User: What is the target, and where does the binder sit?

Model: It is a DpnD/PcfM family protein from Streptococcus, possibly just one domain of it. A 76-residue minibinder lays two helices against a helical site that mixes hydrophobic and polar side chains. All structures and binding effects here are predictions, not measurements.

User: Here are the sequences.

Target: MLNKNQFSELGLELGVATENLRLQVATVDLLHSFNKPENSDLVRIHLHNITDALHTNLQDVINRIDNVASKLFSEMEQLEKEEALQVAHDMYMSEEIILDANDFQEYSYGLLK

Starting binder: FSYNKNSKYGKKLQKAKLELLDKALKKAEKQRKDVEKKIKEKEKDDDSDDEELELLKKSREFLSKHIDIVKDEMKR

The two are predicted to dock like this:
Amino acid sequence: MLNKNQFSELGLELGVATENLRLQVATVDLLHSFNKPENSDLVRIHLHNITDALHTNLQDVINRIDNVASKLFSEMEQLEKEEALQVAHDMYMSEEIILDANDFQEYSYGLLK
Amino acid sequence: FSYNKNSKYGKKLQKAKLELLDKALKKAEKQRKDVEKKIKEKEKDDDSDDEELELLKKSREFLSKHIDIVKDEMKR
């Protein structure tokens, strides 16, 4: 089960990924605002630097989201295993109770006869 | 998304956000400084290409707007 610190770490990863994406969208919006025929040389000059920054920063975002998703899926698998073990335990304890109840019921039935 | 910037977790996020944006700011400022240097070199050269100088000045304008965007995000 995720504790408070683990939730905080996952939230931080997503928060940083979101802030990075916000900057990248704003940067692309700026480039798009200059994407006119009279600015074709200007766009070409900055395209290399912008695509390099996008690649680096989008990979960072992907890595952070992958880390969060992997942790959540791993925790869900662990929770499912723990639930299955608890159900099996509860069924085992119920069978003992049923056996005790059946023994009592057979004894009681014998007394009534 | 919104969060309490004064909380323990909000302060951690603000610190990480400002570190990310400071890297972007310094990179954009360096790019603008390099363009400014090229502009000054071309202005000293009597044989300078007016089209190249105008392109460098437009590049300086673009980078200045990029720097402003980063600074605005730092303030958010």
């Amino acid at each position: 089960m995720l504790n408070k610190n683990q939730f905080s770490e996952l939230g931080l990863e997503l928060g940083v990924a979101t802030e990075n994406l916000r900057l990248q969208v704003a940067t692309v919006d700026l480039l798009h605002s200059f994407n006119k025929p009279e600015n074709s040389d200007l766009v070409r000059i900055h395209l290399h630097n912008i695509t390099d920054a996008l690649h680096t920063n989008l990979q960072d975002v992907i890595n952070r989201i992958d880390n969060v998703a992997s942790k959540l899926f791993s925790e869900m698998e662990q929770l499912e295993k723990e639930e299955a073990l608890q159900v099996a335990h509860d069924m085992y304890m119920s069978e003992e109770i049923i056996l005790d109840a059946n023994d009592f019921q057979e004894y009681s039935y014998g007394l009534l006869k | 998304f919104s969060y309490n910037k004064n909380s323990k977790y909000g302060k951690k996020l603000q610190k990480a956000k400002l570190e990310l944006l400071d890297k972007a700011l310094k990179k954009a400022e360096k790019q603008r400084k390099d363009v400014e240097k090229k502009i000054k070199e071309k202005e000293k050269d009597d044989d300078s290409d007016d089209e190249e100088l105008e392109l460098l000045k437009k590049s300086r304008e673009f980078l200045s707007k990029h720097i402003d965007i980063v600074k605005d995000e730092m303030k958010r």

The first variant is S59D+V70Y. Binder S59 hydrogen-bonds to target H46, and V70 grazes target L23. What happens?

Model: It is predicted to bind more weakly, so the start remains the current lead. D59 keeps the hydrogen bond and also meets target L42, while Y70 lies against target L23. A charge beside leucine may be costly, but either mutation could be responsible.

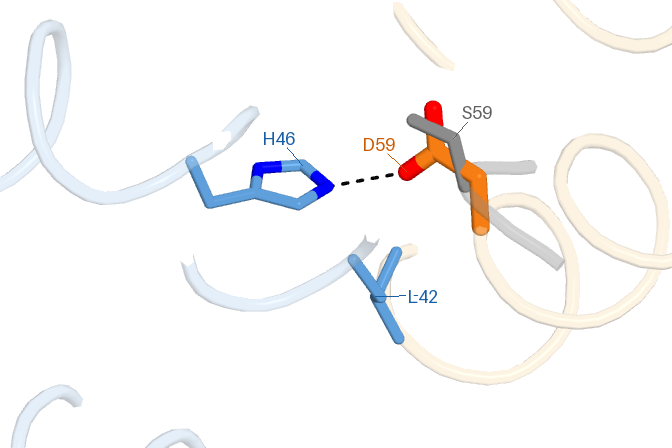
S59D near target L42 and H46, with the old side chain gray, the new one orange and target residues blue. Only one of the repeated predictions is pictured each time, with dashes for its possible hydrogen bonds; the text goes by what most predictions agree on, which may be fewer bonds.

User: What about Y9Q+I69V? Binder Y9 rests on target S8, and I69 on target L30.

Model: Predicted binding is stronger, and this becomes the current lead. Q9 hydrogen-bonds to target S8, including its backbone, while V69 sits against target A26. Binder H66 loses its hydrogen bond to target T27. Glutamine's amide plausibly suits the serine, though the mutations share the credit.

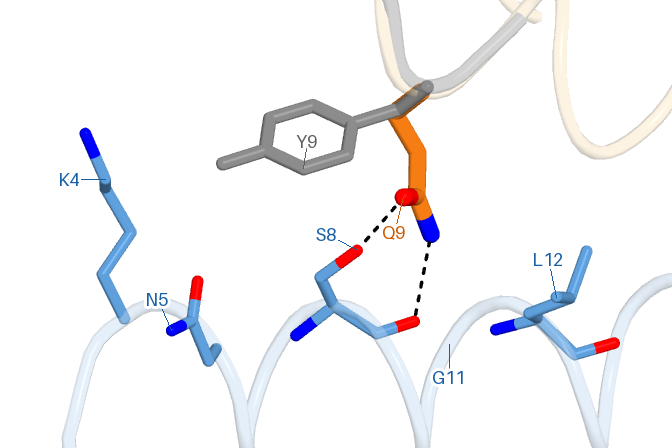
Y9Q with target S8, G11 and L12.

User: And K65F+H66L+V69T? Binder K65 lies across target L30 and F34, H66 skims target T27 and L30, and V69 meets target A26.

Model: Predicted binding is essentially unchanged, so the current lead stays. F65 and T69 keep their predecessors' partners, and L66 settles against target L30. This edge seems to accept varied chemistry.

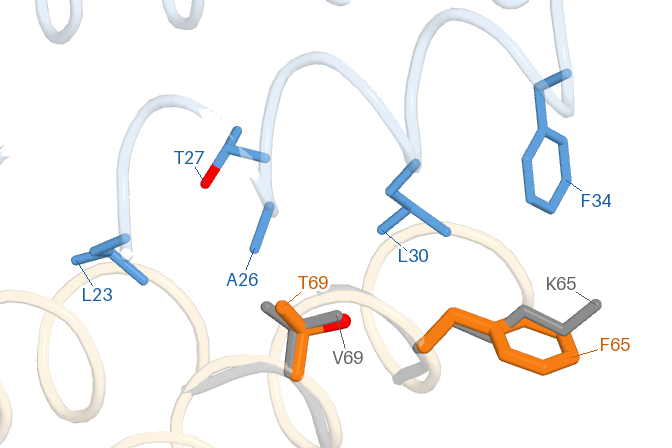
K65F+V69T with target A26, L30 and F34.

User: In A16V+L55I, binder A16 only brushes target L12 and V16, while L55 contacts target D41, L42 and I45. How does it fare?

Model: It is predicted to bind far more weakly and is dropped. The new valine presses on target V16, and I55 retains only target D41. Binder E51 also comes near that aspartate, a possible repulsion. Branching near the backbone may spoil the fit at either position.

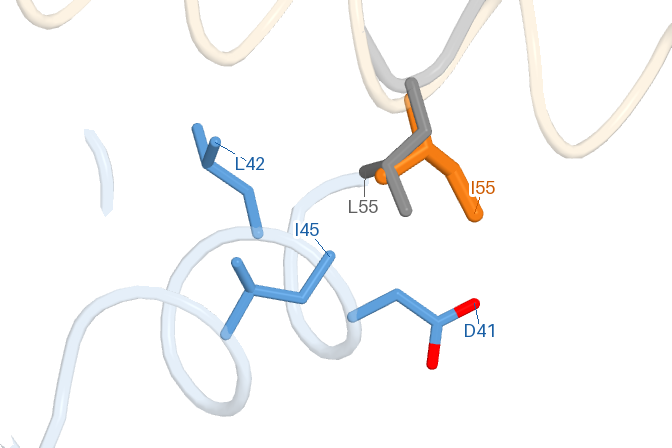
L55I with target D41, L42 and I45.

User: A16Y+S59H changes that same alanine and the serine bonded to target H46. What follows?

Model: Predicted binding weakens, and the current lead holds. Y16 contacts target V16, and H59 keeps the hydrogen bond while reaching target L42. However, binder F62 loses target I50 and binder L63 loses target H46, suggesting that added bulk displaces neighbors.

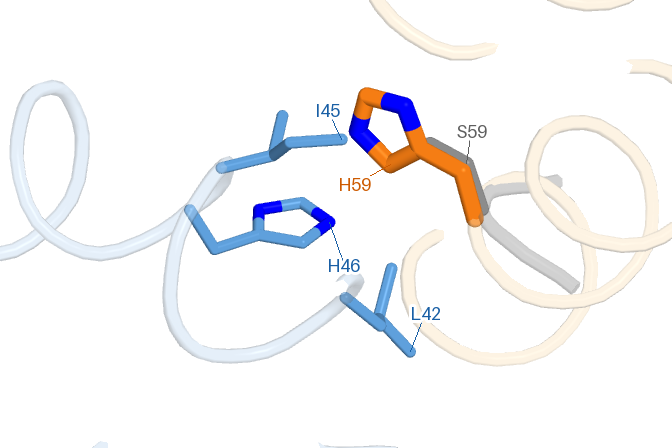
S59H with target L42, I45 and H46.

User: What about Q9F+L13H+K65Q? Binder Q9 bonds to target S8, L13 covers target L12, G15 and V16, and K65 spans target L30 and F34.

Model: This is predicted to bind about as tightly, and nothing carries forward. F9 trades hydrogen bonding for packing along target S8, G11 and L12. H13 touches only target G15, and Q65 keeps lysine's partners. Gains and losses may cancel.

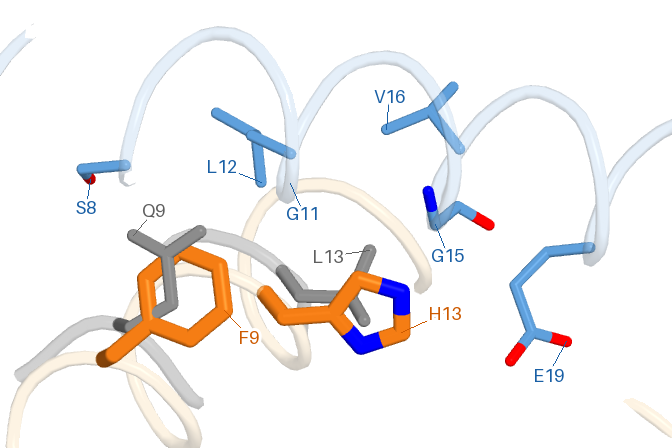
Q9F+L13H with target S8, G11, L12 and G15.

User: Consider F62N+K65F+H66Y. Binder F62 nestles among target L30, L31, F34, H46 and I50, with K65 on target L30 and F34 and H66 skimming target T27 and L30.

Model: Predicted binding is much weaker, so it is discarded. The binder shifts: N62 hydrogen-bonds to target S33, F65 has no lasting contact, and Y66 meets target A26 and L30. Since K65F was tolerated earlier, a small polar residue abandoning the hydrophobic pocket is the likeliest cause, though Y66 may contribute.

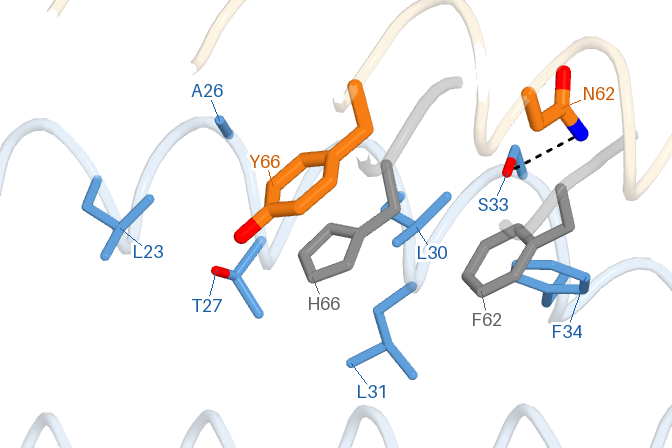
F62N+H66Y with target A26, L30, S33 and F34.

User: And N4D+Q9Y+K27N? Binder N4 has no steady partner, Q9 bonds to target S8, and K27 grazes target A53.

Model: There is no clear change in predicted binding, and the current lead stays. D4 and N27 make no stable contact, while Y9 rests on target S8 without hydrogen bonding. That cautions against crediting Q9 alone for the earlier gain.

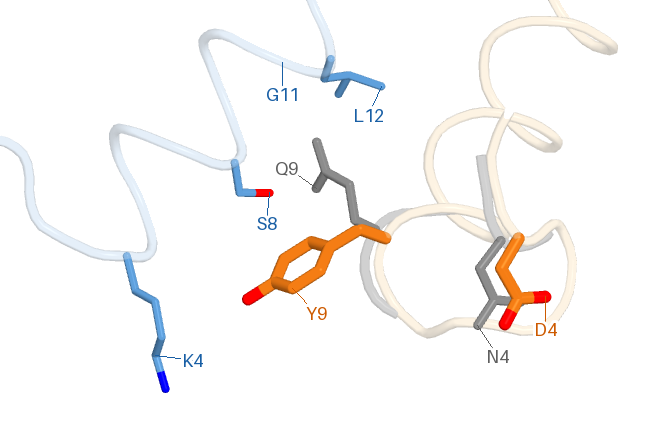
N4D+Q9Y with target K4, S8, G11 and L12.

User: What does A16T+L20F+V69T do? Binder A16 sits just off target L12 and V16, L20 touches target N20, and V69 touches target A26.

Model: It is predicted to bind more weakly and is set aside. T16 meets target V16, F20 spreads over target E19 and N20, and T69 stays on target A26. V69T was tolerated before, so crowding at binder position 16 or 20 seems more likely.

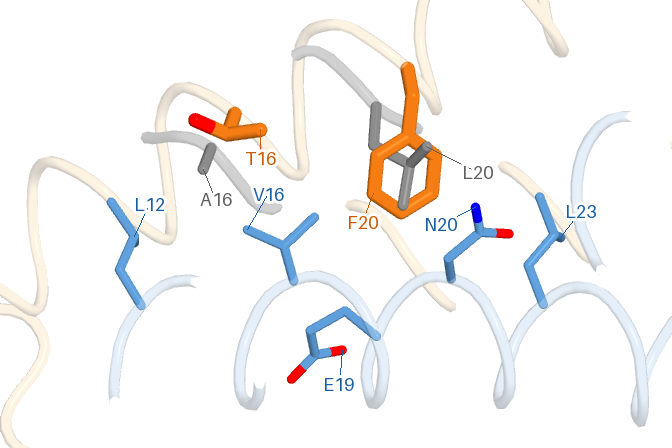
A16T+L20F with target V16, E19 and N20.

User: How about L21N+E61D+F62M? Binder L21 leans on target L23, E61 has no regular partner, and F62 fills the pocket by target F34.

Model: Predicted binding stays about level, leaving the current lead in place. N21 only grazes target L23, and D61 remains unengaged. M62 contacts target F34, L42 and H46, so a flexible hydrophobic chain can apparently stand in for the ring.

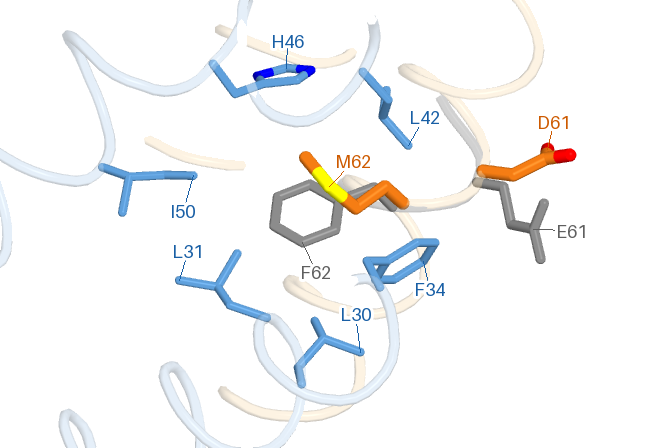
E61D+F62M with target F34, L42 and H46.

User: And K27F+L55F+V69L? Binder K27 brushes target A53, L55 covers target D41, L42 and I45, and V69 meets target A26.

Model: The predicted affinity is similar, so these are not kept. F27 skims target N49 and I50, and L69 reaches target A26 and L30. F55 preserves leucine's contacts, unlike isoleucine, hinting that reach and shape matter there.

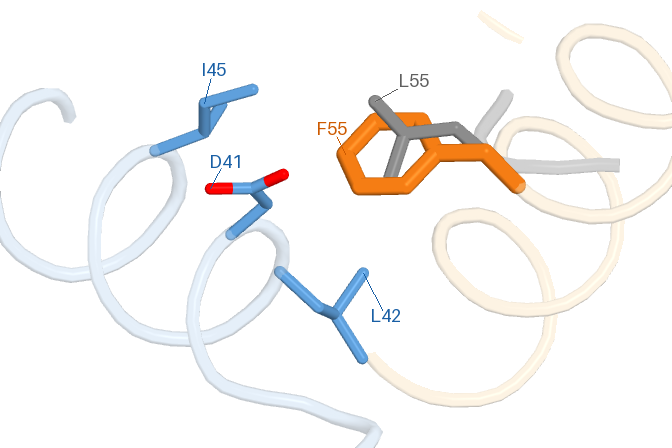
L55F with target D41, L42 and I45.

User: Take L13Y+A16V+L21V. Binder L13 lies along target L12, G15 and V16, A16 brushes target L12 and V16, and L21 contacts target L23.

Model: Weaker binding is predicted, and the current lead stands. Y13 hydrogen-bonds to the backbone of target G15 but leaves target V16, which the new valine at 16 contacts. V21 moves to target E19. Every variant enlarging binder A16 has lost ground, suggesting a tight space, though none changes it alone.

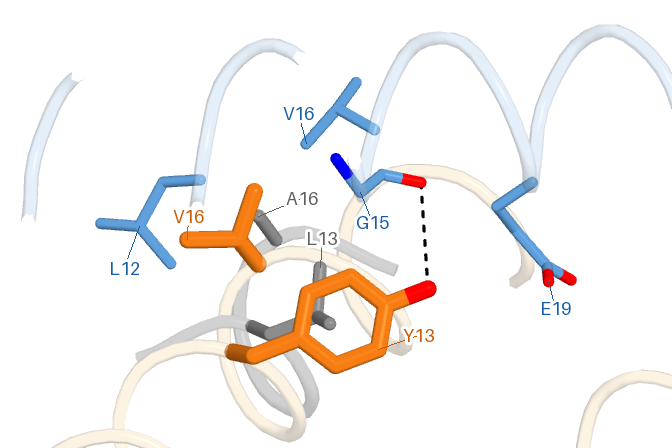
L13Y+A16V with target L12, G15, V16 and E19.

User: What of N4D+Q9F+K65Q? Binder N4 is unengaged, Q9 bonds to target S8, and K65 lies on target L30 and F34.

Model: It is predicted to bind much like the current lead, which stays. D4 finds no partner, F9 covers target S8, G11 and L12, and Q65 keeps the same neighbors. Binder K12 gains a salt bridge to target E9 while binder L13 loses target V16, perhaps an even trade.

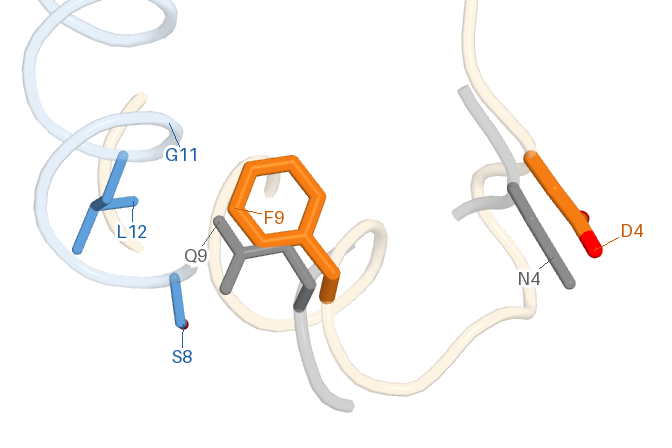
N4D+Q9F with target S8, G11 and L12.

User: And A24M+S59T? Binder A24 lightly touches target L23, and S59 hydrogen-bonds to target H46.

Model: Predicted binding falls sharply, so neither is kept. M24 rests on target L23 and T59 keeps the hydrogen bond, but binder F62 loses target H46 and I50, and binder L63 loses target H46. Threonine's extra methyl may wedge the surfaces apart, although M24 could share the blame.

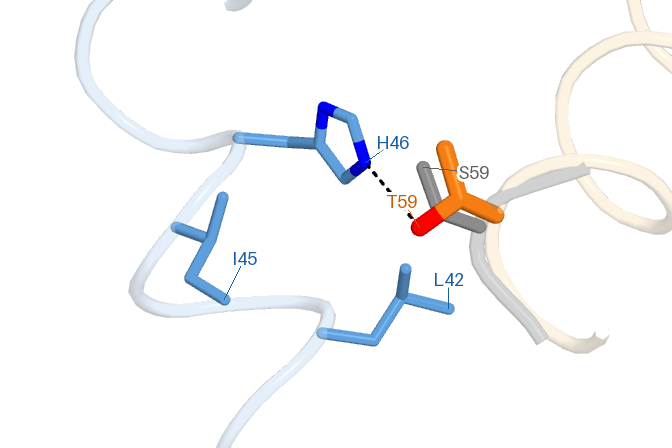
S59T with target L42, I45 and H46.

User: What about E73Y+R76K? Both sit near like charges: binder E73 by target E19, and binder R76 against target R22.

Model: The variant is predicted to bind more weakly, and the current lead remains. Y73 lies on target R22 and L23 and hydrogen-bonds to the arginine's backbone. K76 loses contact, and binder V69 leaves target A26. Lost packing may outweigh any relief from repulsion.

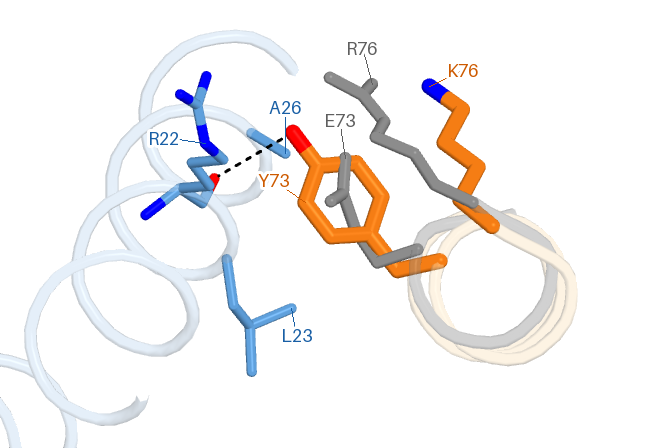
E73Y+R76K with target R22, L23 and A26.

User: How does L13H+K44A+K65Q fare? Binder L13 covers target L12, G15 and V16, K44 has no steady contact, and K65 spans target L30 and F34.

Model: It is predicted to bind more tightly and becomes the current lead. H13 contacts target G15 and E19, hydrogen-bonding to the glutamate. A44 stays off the interface, and Q65 keeps the same partners. The hydrogen bond may help, as it was absent when L13H+K65Q came with Q9F and gave no gain. An indirect effect of K44A is also possible.

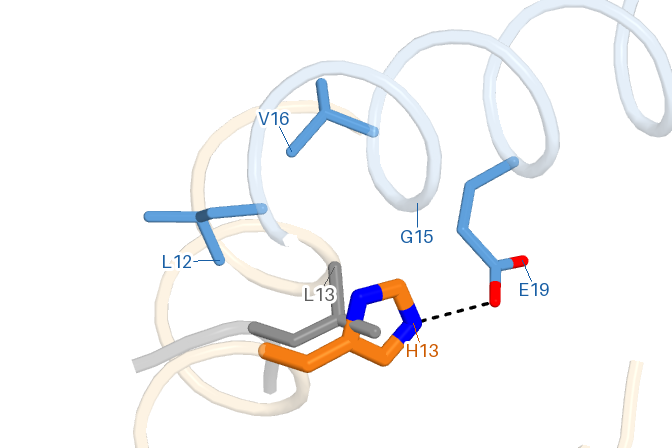
L13H with target L12, G15, V16 and E19.

User: And A24P+A28V+Q65I? Binder A24 grazes target L23, A28 has no steady partner, and Q65 lies on target L30 and F34.

Model: Predicted binding strengthens, making this the current lead. P24 sits against target L23, V28 stays unengaged, and I65 contacts target L30 and F34. Binder K17 gains a salt bridge to target E19, and binder Q31 reaches target N49. Isoleucine suits that hydrophobic patch, but phenylalanine brought no gain in earlier combinations, so proline reshaping its helix may matter too.

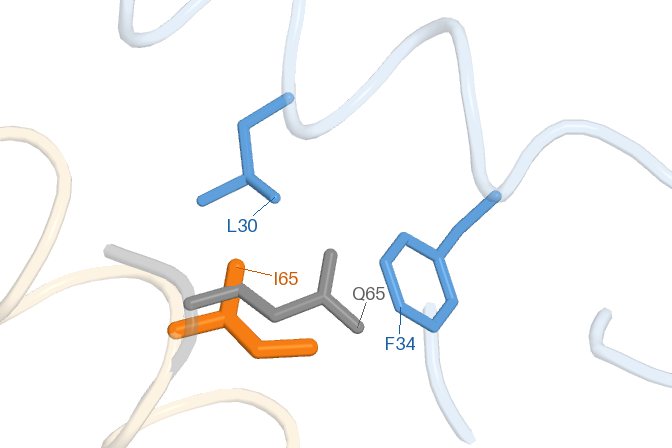
Q65I with target L30 and F34.

User: Which design is best overall?

Model: That one, carrying Y9Q+L13H+A24P+A28V+K44A+K65I+I69V. It is predicted to bind far more tightly than the start, with a confidently modelled interface.

Final binder: FSYNKNSKQGKKHQKAKLELLDKPLKKVEKQRKDVEKKIKEKEADDDSDDEELELLKKSREFLSIHIDVVKDEMKR

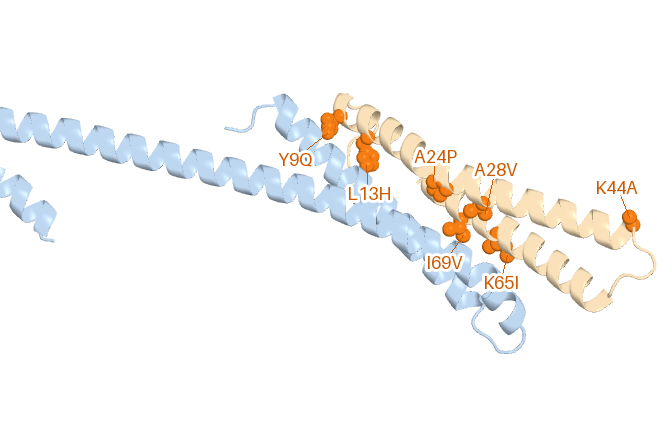
The final complex, target pale blue and binder pale orange, with side chains that differ from the start as orange spheres.

User: What does this target want from a binder?

Model: The predictions favor a large hydrophobic residue at binder position 62, phenylalanine or methionine, in the pocket by target F34 and H46. They favor leucine or phenylalanine at 55 over target L42 and I45, serine at 59 bonding to target H46, and alanine at 16 facing target V16.

Around that core, the best design pairs binder H13 and K17 with target E19, and binder Q9 and K12 with target S8 and E9. It lays binder L21 and P24 on target L23, I65 on target L30 and F34, and V69 on target A26. Binder positions 9, 65 and 69 appear tolerant.

The predictions disfavor enlarging binder 16 or 59, isoleucine at 55, a small polar residue at 62, and E73Y+R76K. Since every mutation comes with others, these preferences remain inferences.